Editing a nanobody against nuclear receptor 2C2-associated protein

The target is nuclear receptor 2C2-associated protein: MSLIELHEPIIKVSSTYQRDVKNFGKQFMTDNDDETCWNSDQGSPQSILINFEENEVCPKTLICMFQGGFAGKECEIKGFINDTWETITEFYPEDSNNLQSFPLNMTEVCSKFKIIFKSSTDFYGRIIIYKLDLQE

The starting nanobody, numbered sequentially along its chain, is: EVQLVESGGGLVQPGGSLRLSCAASGRTFSFLVMGWFRQAPGQEREFVALISTGSGYTDYSDSAKGRFTISRDNAKNTVYLQMNSLKPEDTGVYFCAAGAGGRRSLDYWGQGTQVTVSS

Modelled complex:
Amino acid sequence: MSLIELHEPIIKVSSTYQRDVKNFGKQFMTDNDDETCWNSDQGSPQSILINFEENEVCPKTLICMFQGGFAGKECEIKGFINDTWETITEFYPEDSNNLQSFPLNMTEVCSKFKIIFKSSTDFYGRIIIYKLDLQE
Amino acid sequence: EVQLVESGGGLVQPGGSLRLSCAASGRTFSFLVMGWFRQAPGQEREFVALISTGSGYTDYSDSAKGRFTISRDNAKNTVYLQMNSLKPEDTGVYFCAAGAGGRRSLDYWGQGTQVTVSS
Repeated sequence: MSLIELHEPIIKVSSTYQRDVKNFGKQFMTDNDDETCWNSDQGSPQSILINFEENEVCPKTLICMFQGGFAGKECEIKGFINDTWETITEFYPEDSNNLQSFPLNMTEVCSKFKIIFKSSTDFYGRIIIYKLDLQE
Repeated sequence: EVQLVESGGGLVQPGGSLRLSCAASGRTFSFLVMGWFRQAPGQEREFVALISTGSGYTDYSDSAKGRFTISRDNAKNTVYLQMNSLKPEDTGVYFCAAGAGGRRSLDYWGQGTQVTVSS
């Protein structure tokens, strides 16, 4: 079950290509349209903040579809637990356009998550994501 | 603004080869992917090949795999399509495209170059 579809959390991103949120904004990661995407600006790291507000959740799987050539390389996801950001899982996507699933080692609930793309398969650090989901 | 100019099309016999070029001009990082599409008379435009301008990631249609190779020269802002073992069904107008998204988020298109595979 998609926690993002169920709870419609607040999503923020570190950057958007040329600040063009109309064409490349964060909303295109969750609109269920394989043709639209979030494009970051250049530079590493890039990040996504997911805030479920009053809903505490325990996701089991991170779902991500990148544009090959602009995929996360060294990545982690953190949860905000007991007033600190704690690492849930480090993950290392394939450089491809395929929908990818990353199991999460999470045993507690929290309402805020941060996905950090420490590096990118793009030399300039850009990240392009067509789909992003957290599933229980 | 990005402008795309294709060249290298022509008439070739079955089994022959052609190399298409697509020269891009304009903003240095106005596009993140470039690719080739083709259109036969009376048919919809179809995907052929895609290359990222970053890591050089490539993707091909099933009909292109093993016969066509997409490559790039970032210094010249030029993308190439090497077409080998050409068949009559490869006949059509080949379009270069570029954009900041994936296959269907390509905002810039060239005018096309004709490829005809016939004896």

All structures and binding outcomes here are computed predictions, and none has been measured in an experiment.

The first trial is Ser52Ala+Gly102Asn, in the binder's CDR2 and CDR3 loops. The starting design has no reliable placement on the target, so neither old residue has known contacts. The predicted consequence is that binding holds about level. The variant cannot be placed reliably either, and the starting design remains the incumbent, the best design so far and the base for the next edit.

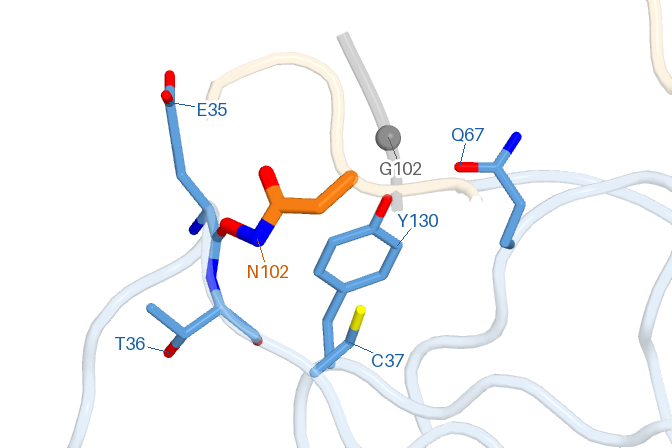
Gly102Asn, with the old residue in gray, the new one in orange, and target residues including Glu35, Cys37 and Tyr130 in blue. Only one of the repeated predictions is pictured each time, with dashes for its possible hydrogen bonds; a bond that most other predictions lack is treated as absent in the text.

Ser105Tyr replaces a small CDR3 residue, again without assignable contacts, with an aromatic one. For this variant, we'd expect stronger binding than the incumbent's, and the edit is kept. Tyr105 rests against the target's Asn23, Phe24, Thr36 and Cys37 and hydrogen bonds to the Asn23 backbone. The broad ring probably provides an anchor that serine is too small to offer.

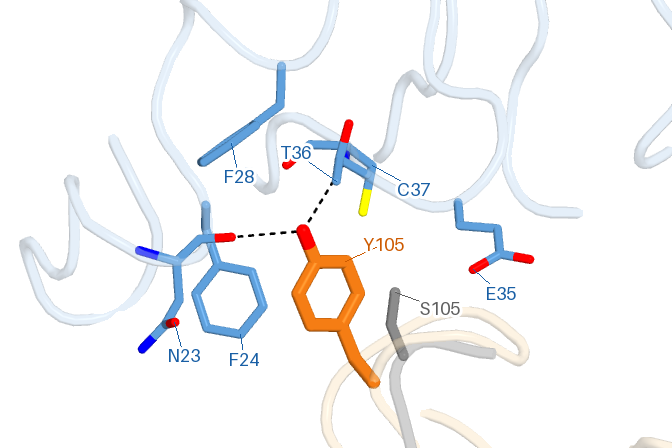
Ser105Tyr with target residues including Asn23, Phe24, Thr36 and Cys37.

Ala100Gly+Arg104Lys also lies in CDR3. Ala100 sits against the target's Tyr17 and Phe24, with a backbone hydrogen bond to Asn39, while Arg104 leans on the target's Glu35. Following these edits, the target is predicted to be bound better than by the incumbent, and both carry forward.

Gly100 only grazes the old partners, but Lys104 forms a salt bridge with the target's Asp33, touches Glu35 and Thr36, and bonds backbone to backbone with Glu35. The binder shifts, bringing its Leu32 against the target's Tyr17, Arg126 and Ile128 while giving up hydrogen bonds to Asp95 and Tyr130. The charge pair or the new seating could explain the gain, and neither edit can be credited alone.

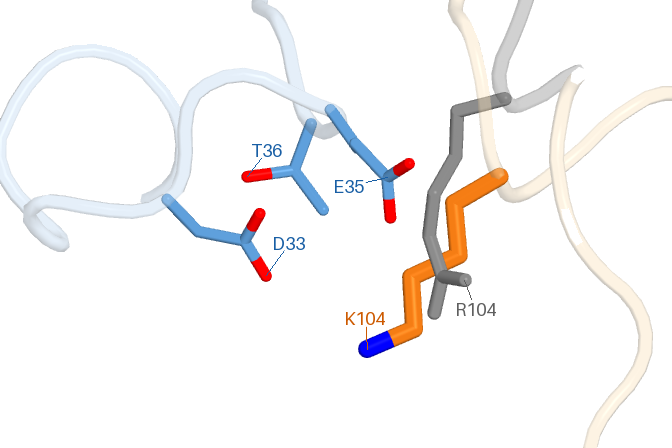
Arg104Lys with the target's Asp33, Glu35 and Thr36.

Leu32Ile alters the CDR1 residue now nestled among the target's Tyr17, Phe70, Arg126 and Ile128. When it is applied, predicted binding weakens sharply, so Leu32 stays. The variant has no dependable placement. Isoleucine is just as greasy but branches closer to the backbone, which suggests that shape matters in this patch.

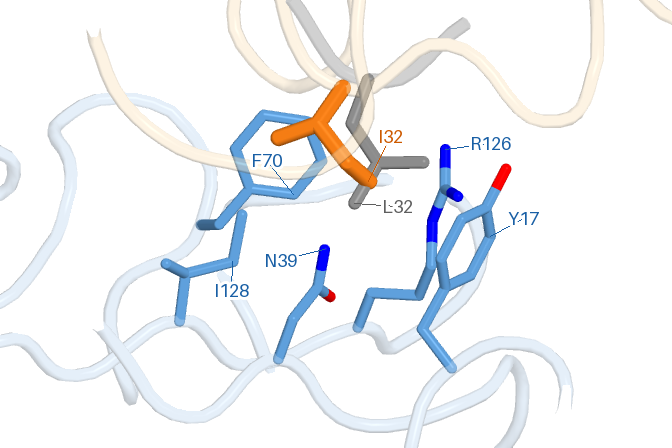
Leu32Ile with target residues including Tyr17, Phe70, Arg126 and Ile128.

Tyr57Arg+Gly99Thr spans two loops. In CDR2, Tyr57 lies against the target's Gly68, Ser96 and Asn97 and hydrogen bonds to the Asn97 backbone. In CDR3, Gly99 brushes the target's Tyr17. If the pair is introduced, binding is expected to weaken greatly, and it is set aside. No trustworthy contacts emerge. Losing the ring or crowding CDR3 could each be responsible.

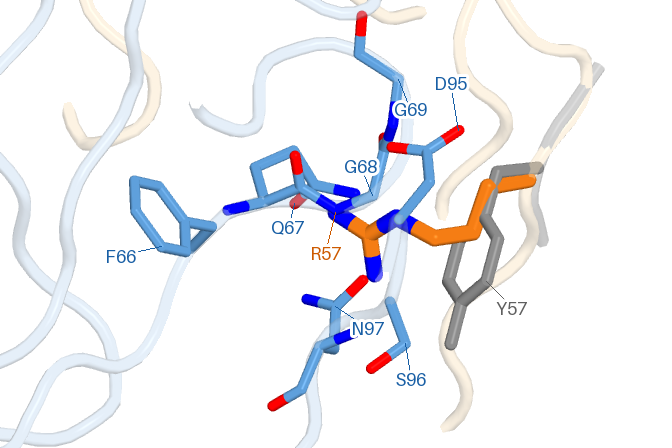
Tyr57Arg laid onto the earlier design's pose, with target residues including Gly68, Ser96 and Asn97.

Asp59Glu lengthens a CDR2 side chain that touches and hydrogen bonds to the target's Asn97. For this variant, modeled binding deteriorates badly, and Asp59 stays. The binder's position becomes uncertain. Since the charge is unchanged, the extra methylene may carry the carboxylate past its partner.

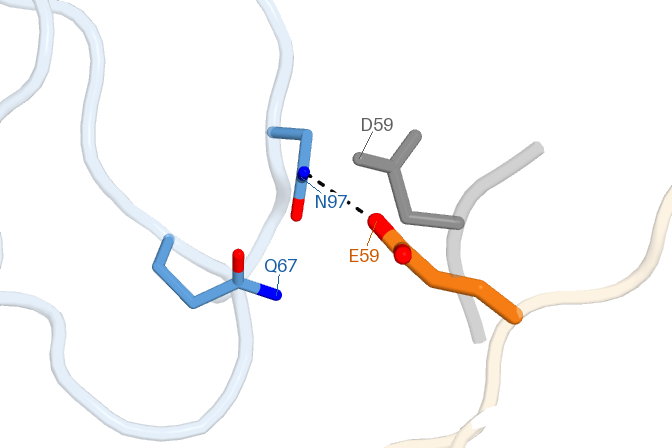
Asp59Glu with the target's Gln67 and Asn97.

In Ser55Thr+Gly101Asn, the old CDR2 serine skims the target's Gly68 and Gly69, and the old CDR3 glycine bonds through its backbone to the target's Asn39. The computed consequence is much worse binding, so neither edit is kept. No clear arrangement forms. A side chain at 101 may disturb the backbone bond, though the threonine could also contribute.

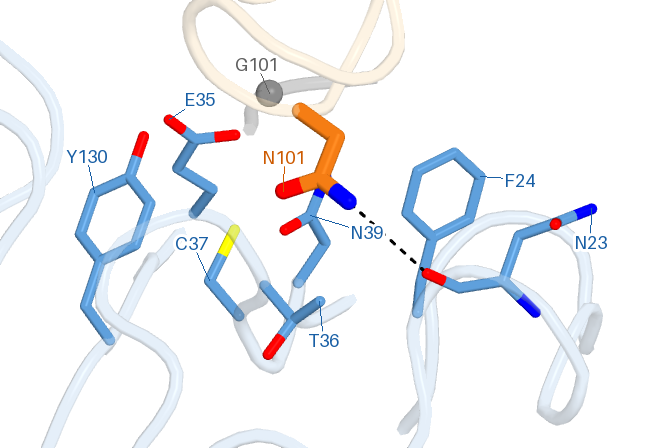
Gly101Asn with target residues including Phe24, Cys37 and Asn39.

Leu50Tyr+Arg103Leu comes next. Leu50 in CDR2 makes glancing contact with the target's Gln67 and Tyr130. Arg103 in CDR3 lies along the target's Glu35 and Tyr130 and shares a backbone hydrogen bond with Glu35. We'd expect this variant to bind more weakly than the incumbent, which stands.

Tyr50 hydrogen bonds to the target's Gly68 backbone, while Leu103 hardly reaches Gln67 and Tyr130. The binder moves, so that its Ser30 and Phe31 meet the target's Tyr124 and its Leu32 leaves Tyr17, Phe70 and Arg126. The new contacts apparently fail to repay those lost.

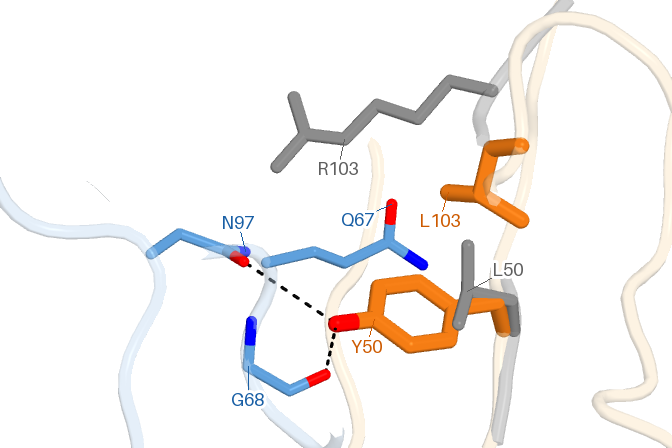
Leu50Tyr+Arg103Leu, with the old binder laid onto the new pose and the target's Gln67, Gly68 and Asn97.

Gly102Tyr+Tyr105Phe changes two CDR3 residues. Gly102 lightly meets the target's Glu35, Cys37 and Tyr130, and Tyr105 now rests on the target's Asn23, Phe28 and Thr36. Following these edits, the target is predicted to be bound far worse, and both are dropped. The variant lacks a credible docking position. A ring at 102 may not fit, but the missing hydroxyl at 105 cannot be ruled out as the cause.

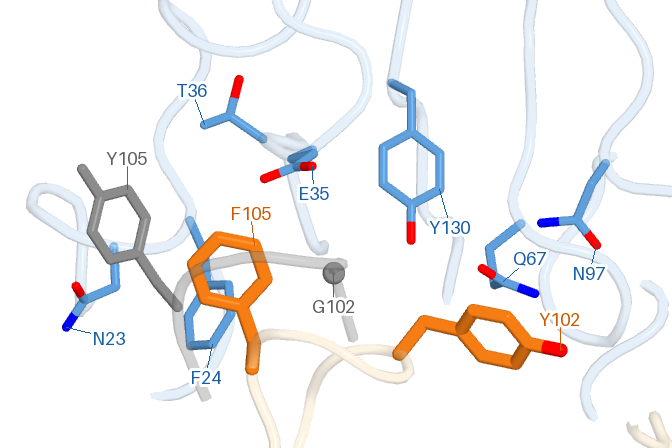
Gly102Tyr+Tyr105Phe with target residues including Asn23, Glu35, Thr36 and Tyr130.

Gly100Val+Gly101Ala adds side chains where Gly100 skirts the target's Tyr17, Phe24 and Asn39, and where the Gly101 backbone bonds to that same asparagine. When the pair is applied, modeled binding falls steeply, so the glycines stay. The new contacts are unresolved. This stretch may need glycine's compactness or its unusual backbone angles.

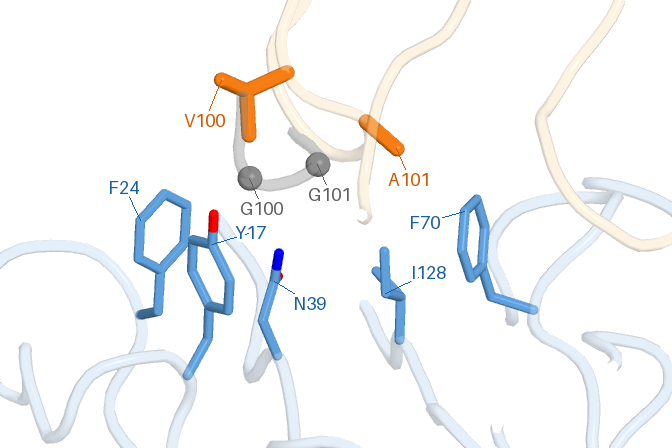
Gly100Val+Gly101Ala with target residues including Tyr17, Phe24 and Asn39.

Gly101Met changes only the glycine that bonds to the target's Asn39. If it is introduced, binding is expected to be far weaker, and the incumbent is retained. The binder finds no settled position. Here the loss belongs to position 101 alone, and together with the asparagine and alanine variants it suggests little tolerance for a side chain.

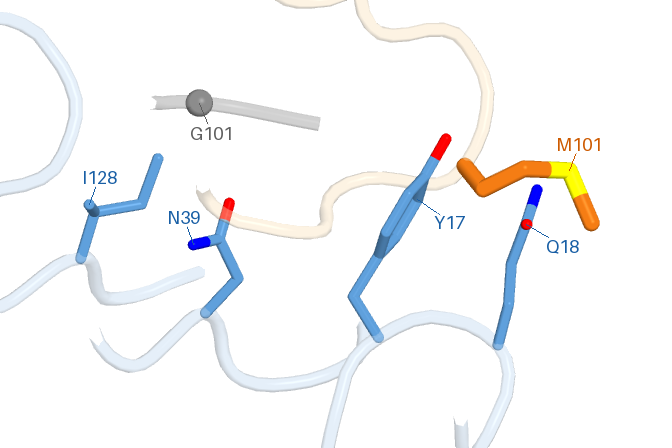
Gly101Met laid onto the earlier design's pose, with the target's Tyr17, Gln18, Asn39 and Ile128.

Ser52His replaces a CDR2 serine that hydrogen bonds to the backbone of the target's Gly68. For this variant, predicted binding deteriorates severely, and Ser52 stays. With no reliable complex to inspect, a reasonable guess is that the imidazole ring is too bulky for a spot where a small hydroxyl approaches the target's main chain.

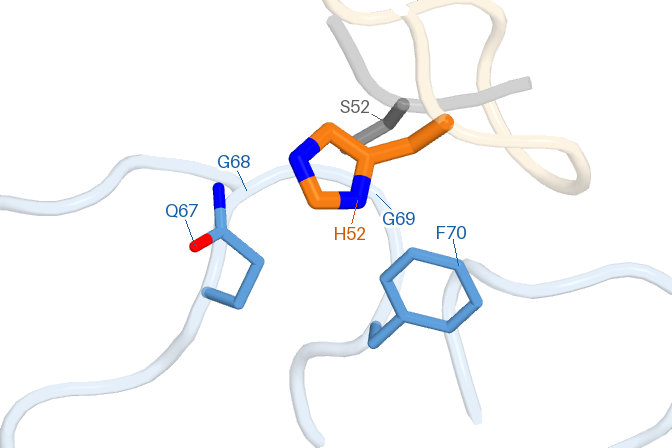
Ser52His with the target's Gln67, Gly68, Gly69 and Phe70.

Tyr57Asn puts a short amide in place of the ring covering the target's Gly68, Ser96 and Asn97. The predicted consequence is a large loss of binding, so Tyr57 stays. The variant's placement is uncertain. Asparagine and the earlier arginine can both form hydrogen bonds, so tyrosine's flat surface and particular reach are probably what count.

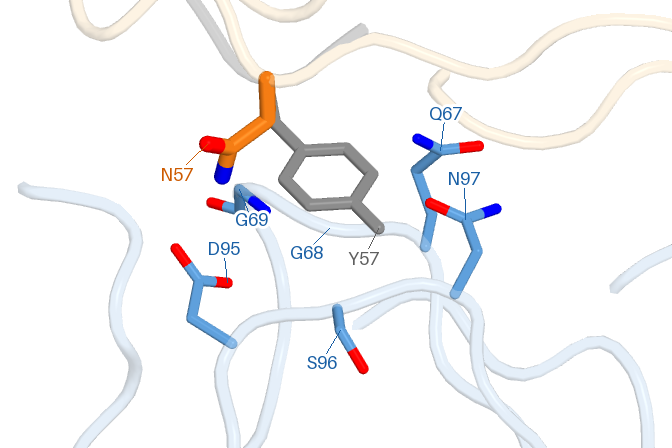
Tyr57Asn laid onto the earlier design's pose, with target residues including Gly68, Ser96 and Asn97.

Ser55Asn puts the same amide in place of the serine at the edge of the target's Gly68 and Gly69. For this variant, we'd expect binding far stronger than the incumbent's, and the edit carries forward. Asn55 hydrogen bonds to the target's Asp95, a partner that Ser55 lost when the binder shifted with Ala100Gly+Arg104Lys. The longer side chain likely spans that gap, outweighing the loss of Tyr57's packing against the target's Asn97.

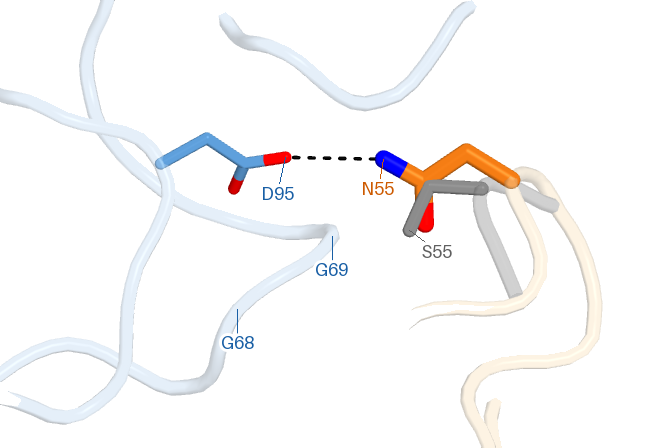
Ser55Asn with the target's Gly68, Gly69 and Asp95.

Arg103Asn shortens the CDR3 residue that lies against the target's Glu35 and Tyr130 and pairs with the Glu35 backbone. Following this edit, the target is predicted to be bound far worse than by the incumbent, so Arg103 stays.

Asn103 scarcely meets Glu35. Neighboring Lys104 loses its backbone bond to the target's Glu35 and its contact with Thr36, and the binder's Asp107 leaves the target's Phe24. CDR2 gains some contacts, but the long arginine seems to brace CDR3 in a way that neither asparagine nor the earlier leucine reproduces.

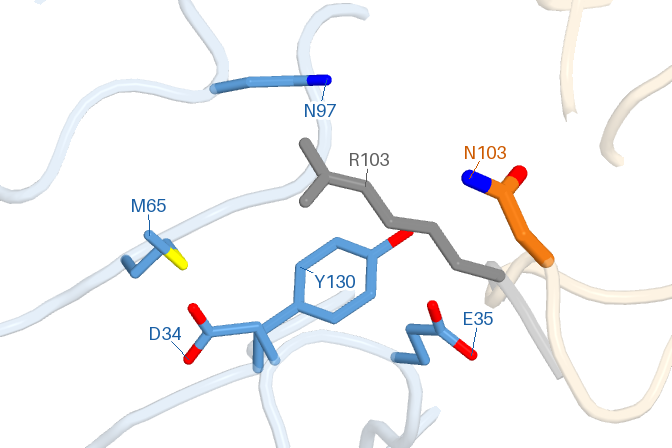
Arg103Asn with target residues including Asp34, Glu35 and Tyr130.

The best design overall is Ser55Asn+Ala100Gly+Arg104Lys+Ser105Tyr, with a confidently modeled interface and far better predicted binding than the start: EVQLVESGGGLVQPGGSLRLSCAASGRTFSFLVMGWFRQAPGQEREFVALISTGNGYTDYSDSAKGRFTISRDNAKNTVYLQMNSLKPEDTGVYFCAAGGGGRKYLDYWGQGTQVTVSS

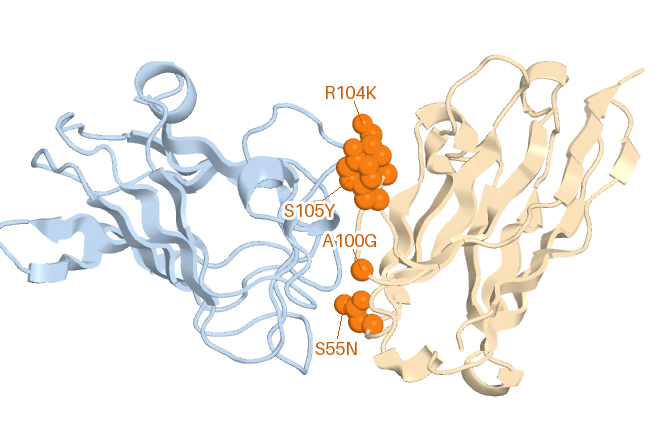
The final complex, with the target in pale blue, the binder in pale orange, and side chains that differ from the start as orange spheres.

Against this target, the predictions favor a binder that engages with all three loops. In CDR1, they favor leucine at 32, fitted among the target's Tyr17, Phe70, Arg126 and Ile128. In CDR2, they favor hydrogen-bonding side chains of particular lengths: a small Ser52 for the target's Gly68 backbone, Asn55 for Asp95, an aromatic Tyr57 across Gly68 and Ser96, and a short, acidic Asp59 for Asn97.

In CDR3, the favored pattern is a compact run of glycines, with the Gly101 backbone meeting the target's Asn39, followed by larger residues. Arg103 lies along the target's Glu35 and Tyr130, Lys104 offers a positive charge to Asp33, and Tyr105 covers Asn23, Phe28 and Thr36. The evidence for Lys104 is shared with Gly100, since they arrive together.

The predictions argue against adding bulk at 52 or within the glycine run, most clearly at 101, and against removing the ring at 57 or shortening 103. They also warn against assuming that conservative swaps are safe: Leu32Ile and Asp59Glu preserve the chemistry and alter the geometry, and both cost a great deal of predicted binding.